# Shaping a minibinder against a Nocardia DUF4286 protein

The target is a DUF4286 domain-containing protein from Nocardia, and the sequence here may be just one domain of it. The site spans a helical stretch, neighbouring strands and loops, with nonpolar side chains in the middle and charged ones around them.

Target sequence: MQMMVFSTPREGMDDEYNTWYNEVHIPELLQIDGLKSCSRYRAAEMEGQGATHRYLAVYEIDGDPEAVFKQMRENSVSGRSTLSPALDPRATQVTFWEPIQ

The starting 70-residue minibinder, which meets the site with two helices: SLEDELIFHGFVFIGLVRLLKRRGAKGGGAEREELRRRIRKFIRLFKEFVPAFKAYFRREARRNGHHHHQ

Modelled complex:
């Protein structure tokens, strides 16, 4: 199963967002059992593409998604992880995808 | 910020609840009942989280003049 996170950081904060995401966020999340990998992408600069967000993170979940979320919350509540100020939840969309086969 | 974290994790939480409900819709009566138990337990563990997230979406809906229910 994949969790696909579409996001646009707060204005002017792309560099801070990407540095935090790649150097802090992904390493912290990948310590969670059941989160196997994360690949990040930027929307291609194409006129008329209609992309609604600038970035995409694709997480491969091979464990129980409920347990993964529980661990994410525990890490946040304990202070073991925090989100960057550059992250704008109002410009973030989280979607879940299952393989067809 | 703490609000940003609650909102972001709220998106993840809602997505998972919806996924679990879809999986239960494919099962028989016993499988649906087990799924309802899992969803209730999951919501109970994060009970404080749900009201804050609902309040956030209610404020966003008012900007558009929509009151989404039924």
């Amino acid at each position: 199963m994949q969790m696909m996170v579409f996001s646009t950081p707060r204005e002017g904060m792309d560099d801070e967002y990407n540095t935090w995401y790649n150097e802090v966020h992904i390493p912290e999340l990948l310590q969670i059992d059941g989160l196997k990998s994360c690949s990040r992408y930027r929307a291609a600069e194409m006129e008329g593409q209609g992309a609604t967000h600038r970035y995409l993170a694709v997480y491969e979940i091979d464990g129980d998604p409920e347990a993964v979320f529980k661990q994410m919350r525990e890490n946040s509540v304990s202070g073991r992880s925090t989100l960057s100020p550059a992250l704008d939840p109002r410009a973030t969309q989280v979607t879940f995808w299952e393989p067809i086969q | 910020s703490l609000e940003d974290e609650l909102i972001f994790h709220g998106f993840v939480f809602i997505g998972l609840v919806r996924l679990l409900k879809r999986r239960g819709a494919k099962g028989g009566g016993a499988e649906r009942e087990e799924l309802r138990r899992r969803i209730r337990k999951f919501i109970r563990l994060f009970k404080e989280f749900v009201p804050a997230f609902k309040a956030y979406f209610r404020r966003e809906a008012r900007r558009n003049g929509h009151h989404h229910h039924q």

Nothing here rests on measured affinity, as both the structures and the binding outcomes are computed predictions. Each step makes one or more replacements in the current lead, the best design so far, and is compared with it. Target residues are labelled as such, and all others belong to the binder.

## Both helices across the site

Q: Step 1 puts glutamate in place of Leu45, a second-helix residue with no steady target contact. What follows?

A: The modelled interaction gets stronger, and this variant becomes the current lead. Glu45 forms a salt bridge with target Lys70, so the gain probably comes from pairing opposite charges.

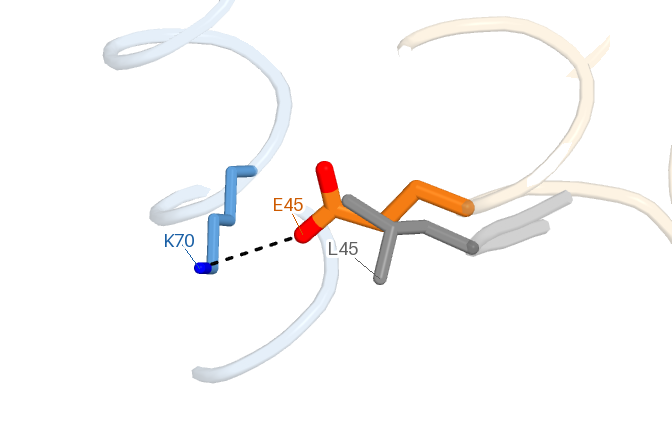
Glutamate (orange) in place of Leu45 (gray), with target Lys70 (blue). Dashes in these pictures mark polar contacts in a single prediction; the text follows the consensus of the predictions, so the two can differ.

Q: Step 2 puts tyrosine in place of His9, phenylalanine in place of Leu19 and histidine in place of Gly65. His9 touches target Phe69 and hydrogen-bonds to target Arg73, Leu19 meets target Met1 and Glu98, and Gly65 has no steady partner. How does this fare?

A: The modelled interaction weakens. Tyr9 lies against target Phe69, Met72 and Ser76, Phe19 keeps leucine's partners, and His65 stays free. The larger ring at position 9 may fit less well, but the replacements are not separated here.

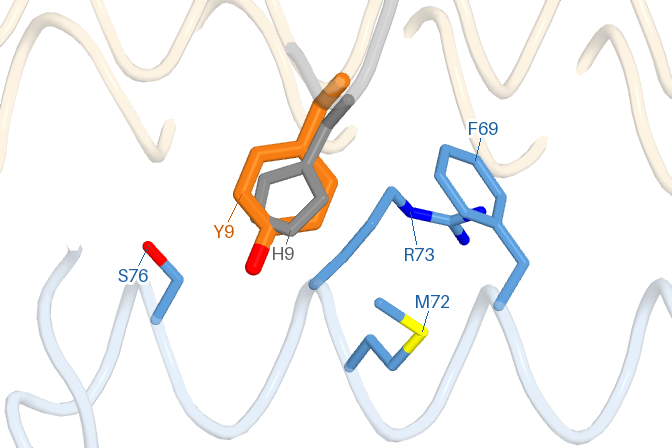
Tyrosine in place of His9, with target Phe69, Met72, Arg73 and Ser76.

Q: Glu5 hydrogen-bonds to target Ser76 and the backbone of target Leu83, Phe11 touches target Val94, and Phe46 rests on target Phe69, Lys70 and Arg73. What happens with glutamine in place of both Glu5 and Phe11, and leucine in place of Phe46?

A: The modelled interaction is far weaker, with no reliable placement of the binder. Losing aromatic surface from both helices may contribute.

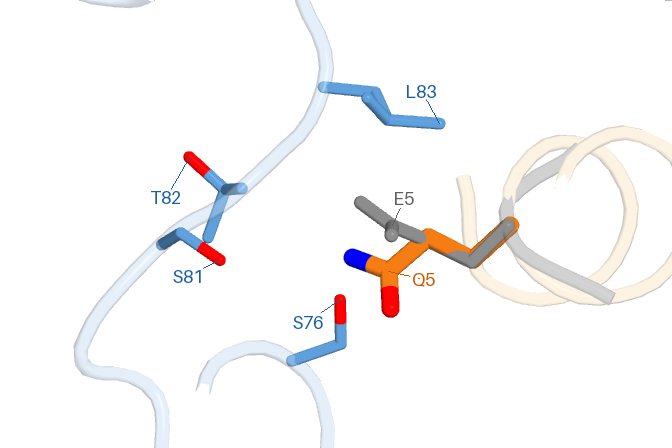
Glutamine in place of Glu5, with target Ser76, Thr82 and Leu83.

Q: Step 4 tries tyrosine in place of Phe8, glutamate in place of Leu19 and lysine in place of Arg38. Phe8 touches target Leu83 and Thr92, Leu19 meets target Met1 and Glu98, and Arg38 pairs with target Asp64 and Glu66. What results?

A: A much weaker modelled interaction results, and the binder's position is uncertain. Repulsion between Glu19 and target Glu98 is one possible cause, and burying tyrosine's hydroxyl is another.

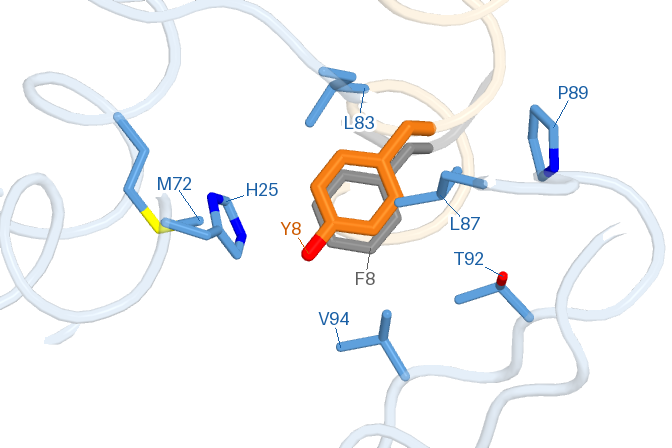
Tyrosine in place of Phe8, with target Leu83, Leu87, Thr92 and Val94.

## Around target Phe69 and Lys70

Q: Glu45 forms a salt bridge with target Lys70. What does isoleucine in place of Glu45 do?

A: It weakens the modelled interaction greatly, leaving no dependable bound structure. The missing bridge cannot explain all of this, since leucine also lacks it and costs less.

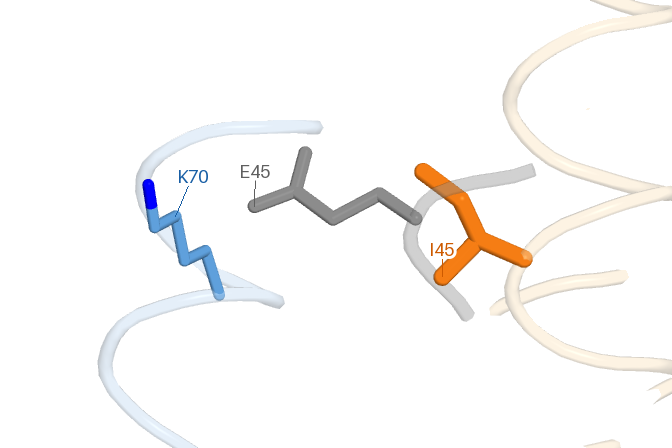
Isoleucine in place of Glu45, laid onto the earlier design's pose, with target Lys70.

Q: Leu16 sits on target Pro65, Phe69 and Phe96, and Phe46 on target Phe69, Lys70 and Arg73. What about tyrosine in place of Leu16 with arginine in place of Phe46?

A: The modelled interaction gets far weaker, and no convincing complex emerges. Tyrosine may crowd a nonpolar patch, or arginine may be repelled by the basic target residues nearby.

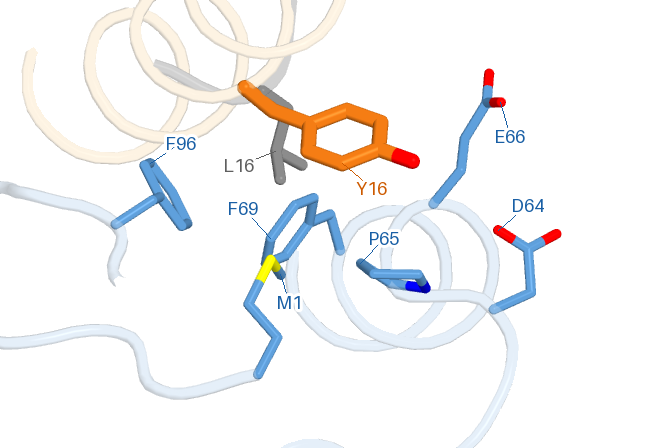
Tyrosine in place of Leu16, with target Pro65, Phe69 and Phe96.

Q: Phe13 leans on target Phe69. How does tyrosine in place of Phe13 compare?

A: It is much weaker in the modelled interaction, and the binder cannot be placed reliably. Only a hydroxyl is added, which suggests that this spot lacks either room or a polar partner for it.

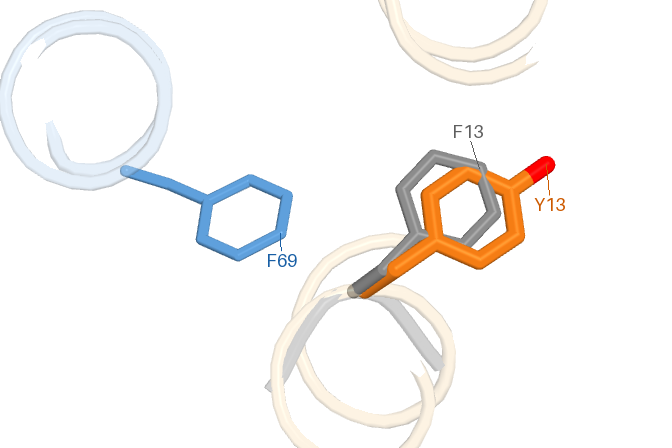
Tyrosine in place of Phe13, with target Phe69.

Q: Step 8 puts phenylalanine in place of His9, which touches target Phe69 and hydrogen-bonds to target Arg73. What is the effect?

A: The modelled interaction gets weaker. Phe9 touches target Phe69, Met72, Arg73 and Ser76 but cannot make histidine's hydrogen bond, and Glu5 loses its bond to target Ser76. The wider packing apparently fails to make up for these changes.

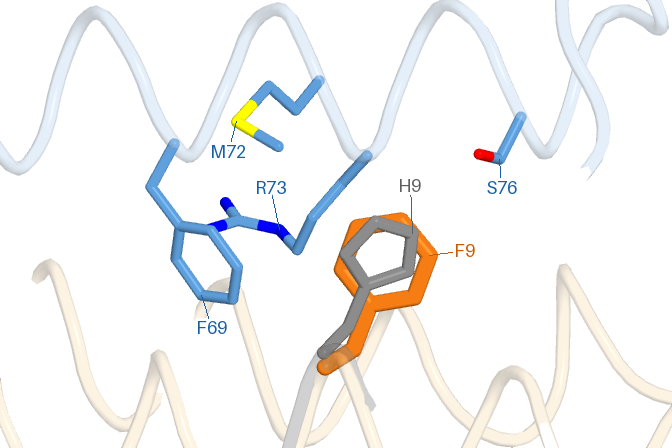
Phenylalanine in place of His9, with target Phe69, Met72, Arg73 and Ser76.

## The charged ends of the site

Q: Asp4, early in the first helix, forms a salt bridge with target Arg10 and touches target Pro89. What comes of tryptophan in place of Asp4?

A: The modelled interaction weakens sharply, with no trustworthy binding arrangement. Loss of the charge pair is a likely reason, perhaps compounded by tryptophan's bulk.

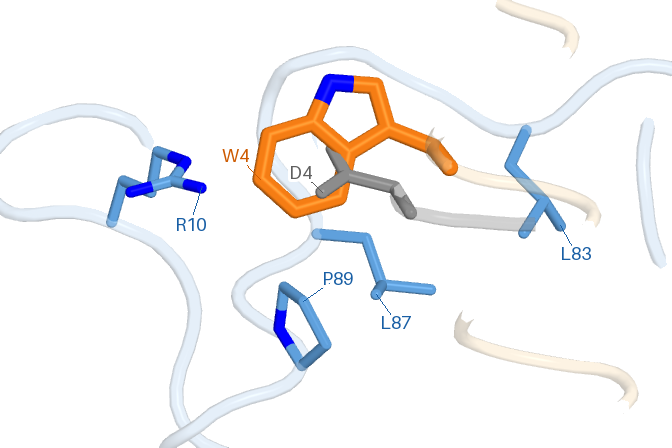
Tryptophan in place of Asp4, with target Arg10 and Pro89.

Q: Leu19 touches target Met1 and Glu98. How does phenylalanine in place of Leu19 fare alone?

A: A stronger modelled interaction makes this the current lead. Phe19 keeps both partners and reaches target Phe96, while Glu3 gains a salt bridge with target Arg90. Aromatic packing plausibly helps, and the loss in step 2 now appears to involve the other replacements.

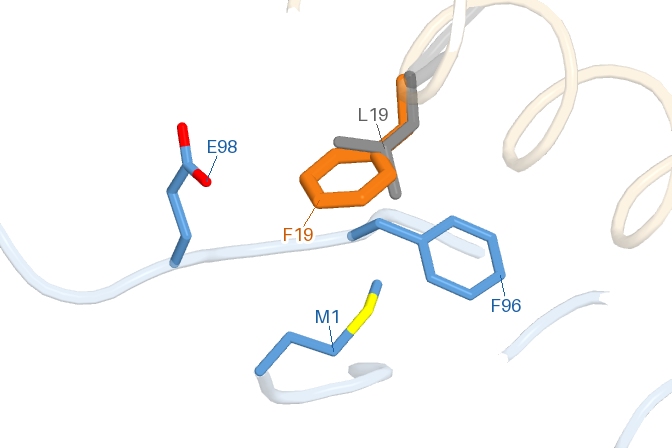
Phenylalanine in place of Leu19, with target Met1, Phe96 and Glu98.

Q: Neither Lys26 nor Phe53 has a steady target contact. What happens with arginine in place of Lys26 and leucine in place of Phe53?

A: The modelled interaction strengthens, and both replacements carry forward. Arg26 forms a salt bridge with target Glu98, Leu53 has no steady partner in this model, and His9 loses its hydrogen bond to target Arg73. Arginine's longer reach may help, though neither replacement is tested alone.

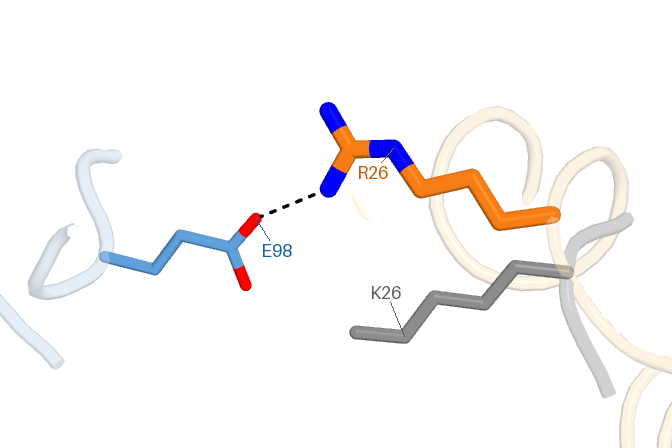
Arginine in place of Lys26, with target Glu98.

## The nonpolar middle

Q: Step 12 puts leucine in place of His9, aspartate in place of Gly15 and arginine in place of Leu16. His9 meets target Phe69, Met72 and Arg73, Gly15 grazes target Phe96, and Leu16 rests on target Pro65 and Phe96. What follows?

A: The modelled interaction becomes far weaker, and the binder finds no clear position. Placing charges against nonpolar surface is probably costly, although Leu9 may contribute too.

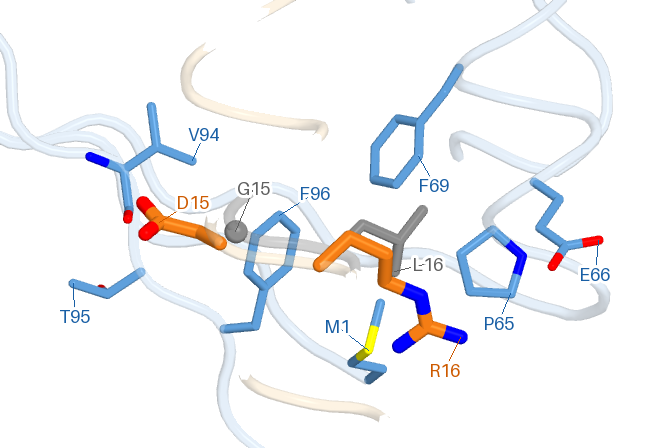
Arginine in place of Leu16 and aspartate in place of Gly15, with target Pro65, Phe69 and Phe96.

Q: Phe8 now sits among target Leu83, Leu87 and Thr92. What does asparagine in place of Phe8 do?

A: It weakens the modelled interaction. Asn8 reaches only target Leu83, suggesting that a small polar side chain leaves this largely nonpolar patch underfilled.

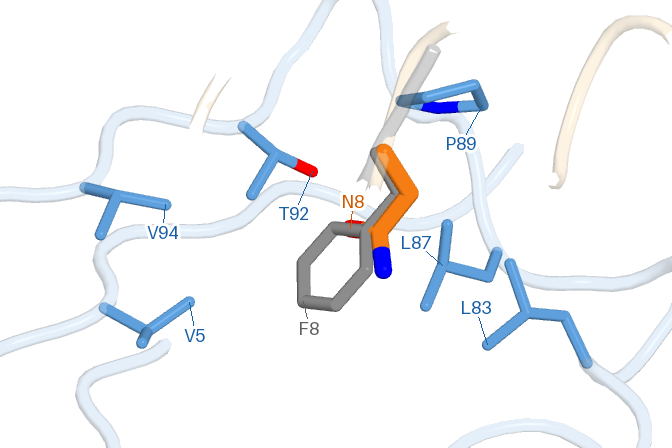
Asparagine in place of Phe8, with target Leu83, Leu87 and Thr92.

## The loops and the flanking helix

Q: Step 14 tries methionine in place of both Asp4 and Phe11, with histidine in place of Arg26. Asp4 pairs with target Arg10, Phe11 touches target Pro89 and Val94, and Arg26 pairs with target Glu98. How does it compare?

A: The modelled interaction is much weaker. Met4 keeps only the contact with target Pro89, Met11 touches target Thr92, and His26 has no steady partner. Losing salt bridges at both ends of the helix is a plausible cause.

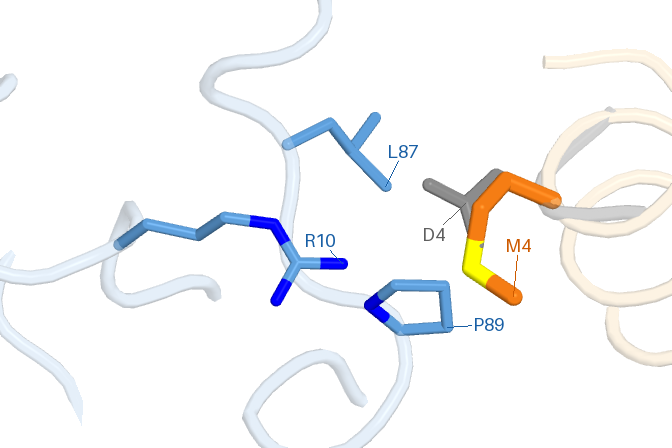
Methionine in place of Asp4, with target Arg10, Leu87 and Pro89.

Q: Step 15 puts arginine in place of Phe11, alanine in place of Gly24 and valine in place of Phe42. Phe11 touches target Pro89 and Val94, Gly24 has no steady partner, and Phe42 meets target Glu66 and Phe69. What results?

A: The modelled interaction gets stronger, and all three join the current lead. Arg11 lies along target Arg90 and hydrogen-bonds to the backbone of target Thr92, Ala24 stays free, and Val42 touches only target Glu66. Elsewhere, Glu3 pairs with target Arg90 and His9 bonds to target Ser76. These polar contacts may outweigh the lost packing, but no single replacement can be credited.

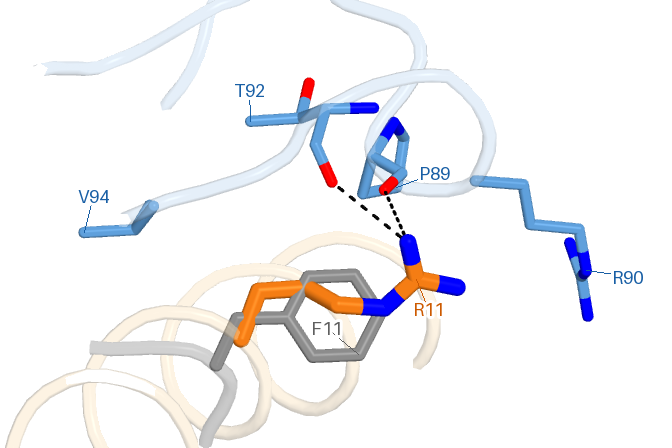
Arginine in place of Phe11, with target Pro89, Arg90, Thr92 and Val94.

Q: His9 now hydrogen-bonds to target Ser76, and Arg11 to the backbone of target Thr92. What about tyrosine in place of His9 with alanine in place of Arg11?

A: The modelled interaction is about the same, so the current lead stays. Tyr9 lies against target Met72, Arg73 and Ser76, while Ala11 only brushes target Thr92 and Val94. The contacts do not explain why losing these bonds costs so little.

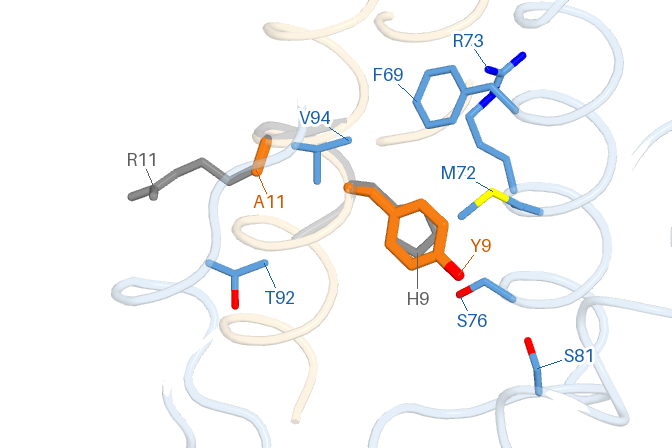
Tyrosine in place of His9 and alanine in place of Arg11, with target Met72, Arg73, Ser76 and Thr92.

Q: Step 17 puts asparagine in place of Arg23, alanine in place of Arg38 and glutamate in place of Phe46. Arg23 pairs with target Glu98, Arg38 with target Asp64 and Glu66, and Phe46 touches target Phe69. What is the effect?

A: The modelled interaction weakens greatly. Asn23 and Ala38 merely graze target Glu98 and Glu66, respectively, while Glu46 touches target Phe69 and Arg73. The missing salt bridges and aromatic ring may all matter.

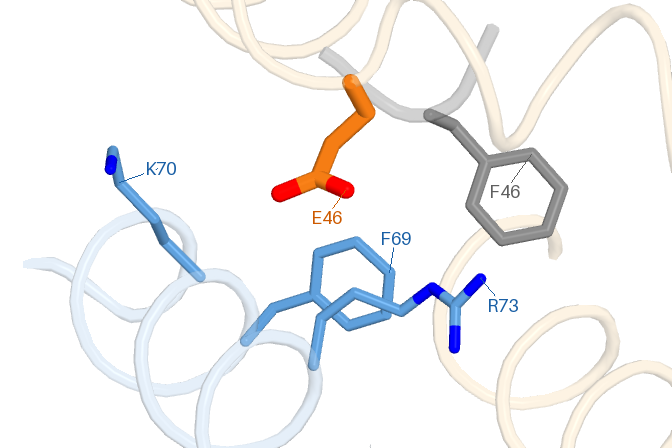
Glutamate in place of Phe46, with target Phe69, Lys70 and Arg73.

Q: Glu5 hydrogen-bonds to target Ser76 and the backbone of target Leu83. How does phenylalanine in place of Glu5 fare?

A: The modelled interaction is essentially unchanged, and the current lead keeps Glu5. Phe5 spreads over target Ser76, Ser81, Thr82 and Leu83, so packing may compensate for the lost hydrogen bonds.

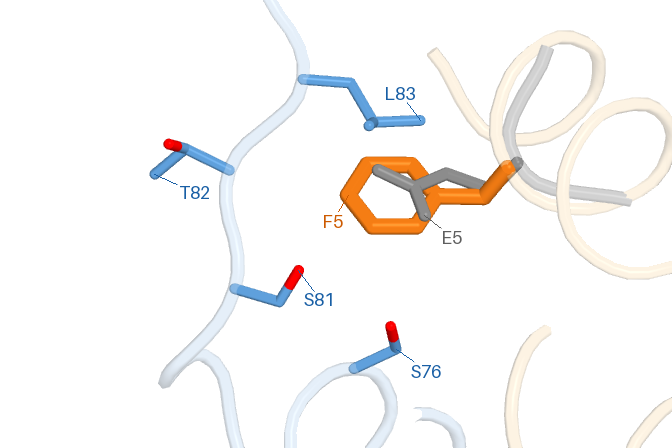
Phenylalanine in place of Glu5, with target Ser76, Ser81, Thr82 and Leu83.

## The whole interface

The best design overall comes from step 15: SLEDELIFHGRVFIGLVRFLKRRAARGGGAEREELRRRIRKVIREFKEFVPALKAYFRREARRNGHHHHQ

It differs from the start by Arg11, Phe19, Ala24, Arg26, Val42, Glu45 and Leu53. Its modelled interaction is far stronger, and its interface is predicted with confidence. In this complex Glu45 pairs with target Arg73, and Leu53 touches target Ser76 and Val77.

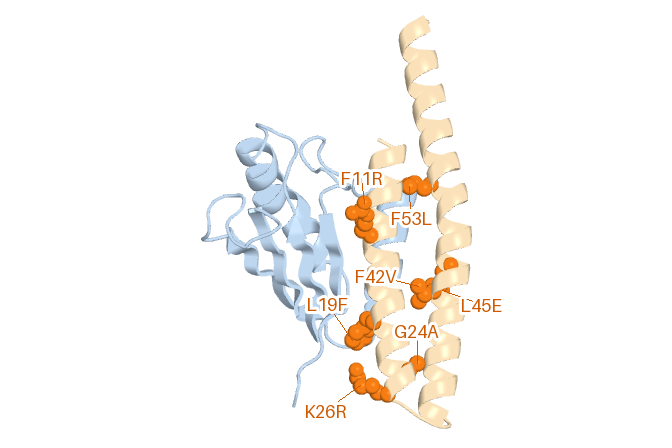
The final complex, with the target pale blue, the binder pale orange and side chains that differ from the start as orange spheres.

The predictions favor a nonpolar core on the first helix: Phe8 against target Leu83 and Leu87, Val12, Phe13 and Leu16 around target Phe69, and Phe19 reaching target Phe96. Phe46 joins this core from the second helix.

Around it they favor complementary charges, with Asp4 facing target Arg10, Glu45 near target Lys70 and Arg73, Arg23 and Arg26 facing target Glu98, and Arg38 facing target Asp64 and Glu66. Histidine is the safest choice at position 9, while positions 5 and 11 accept quite different side chains.

The predictions argue against tyrosine at 13, asparagine at 8, tryptophan at 4 and isoleucine at 45. On the less direct evidence of combined replacements, they also discourage putting charges at 15, 16 or 46 and removing the arginines that face the target's acidic edges.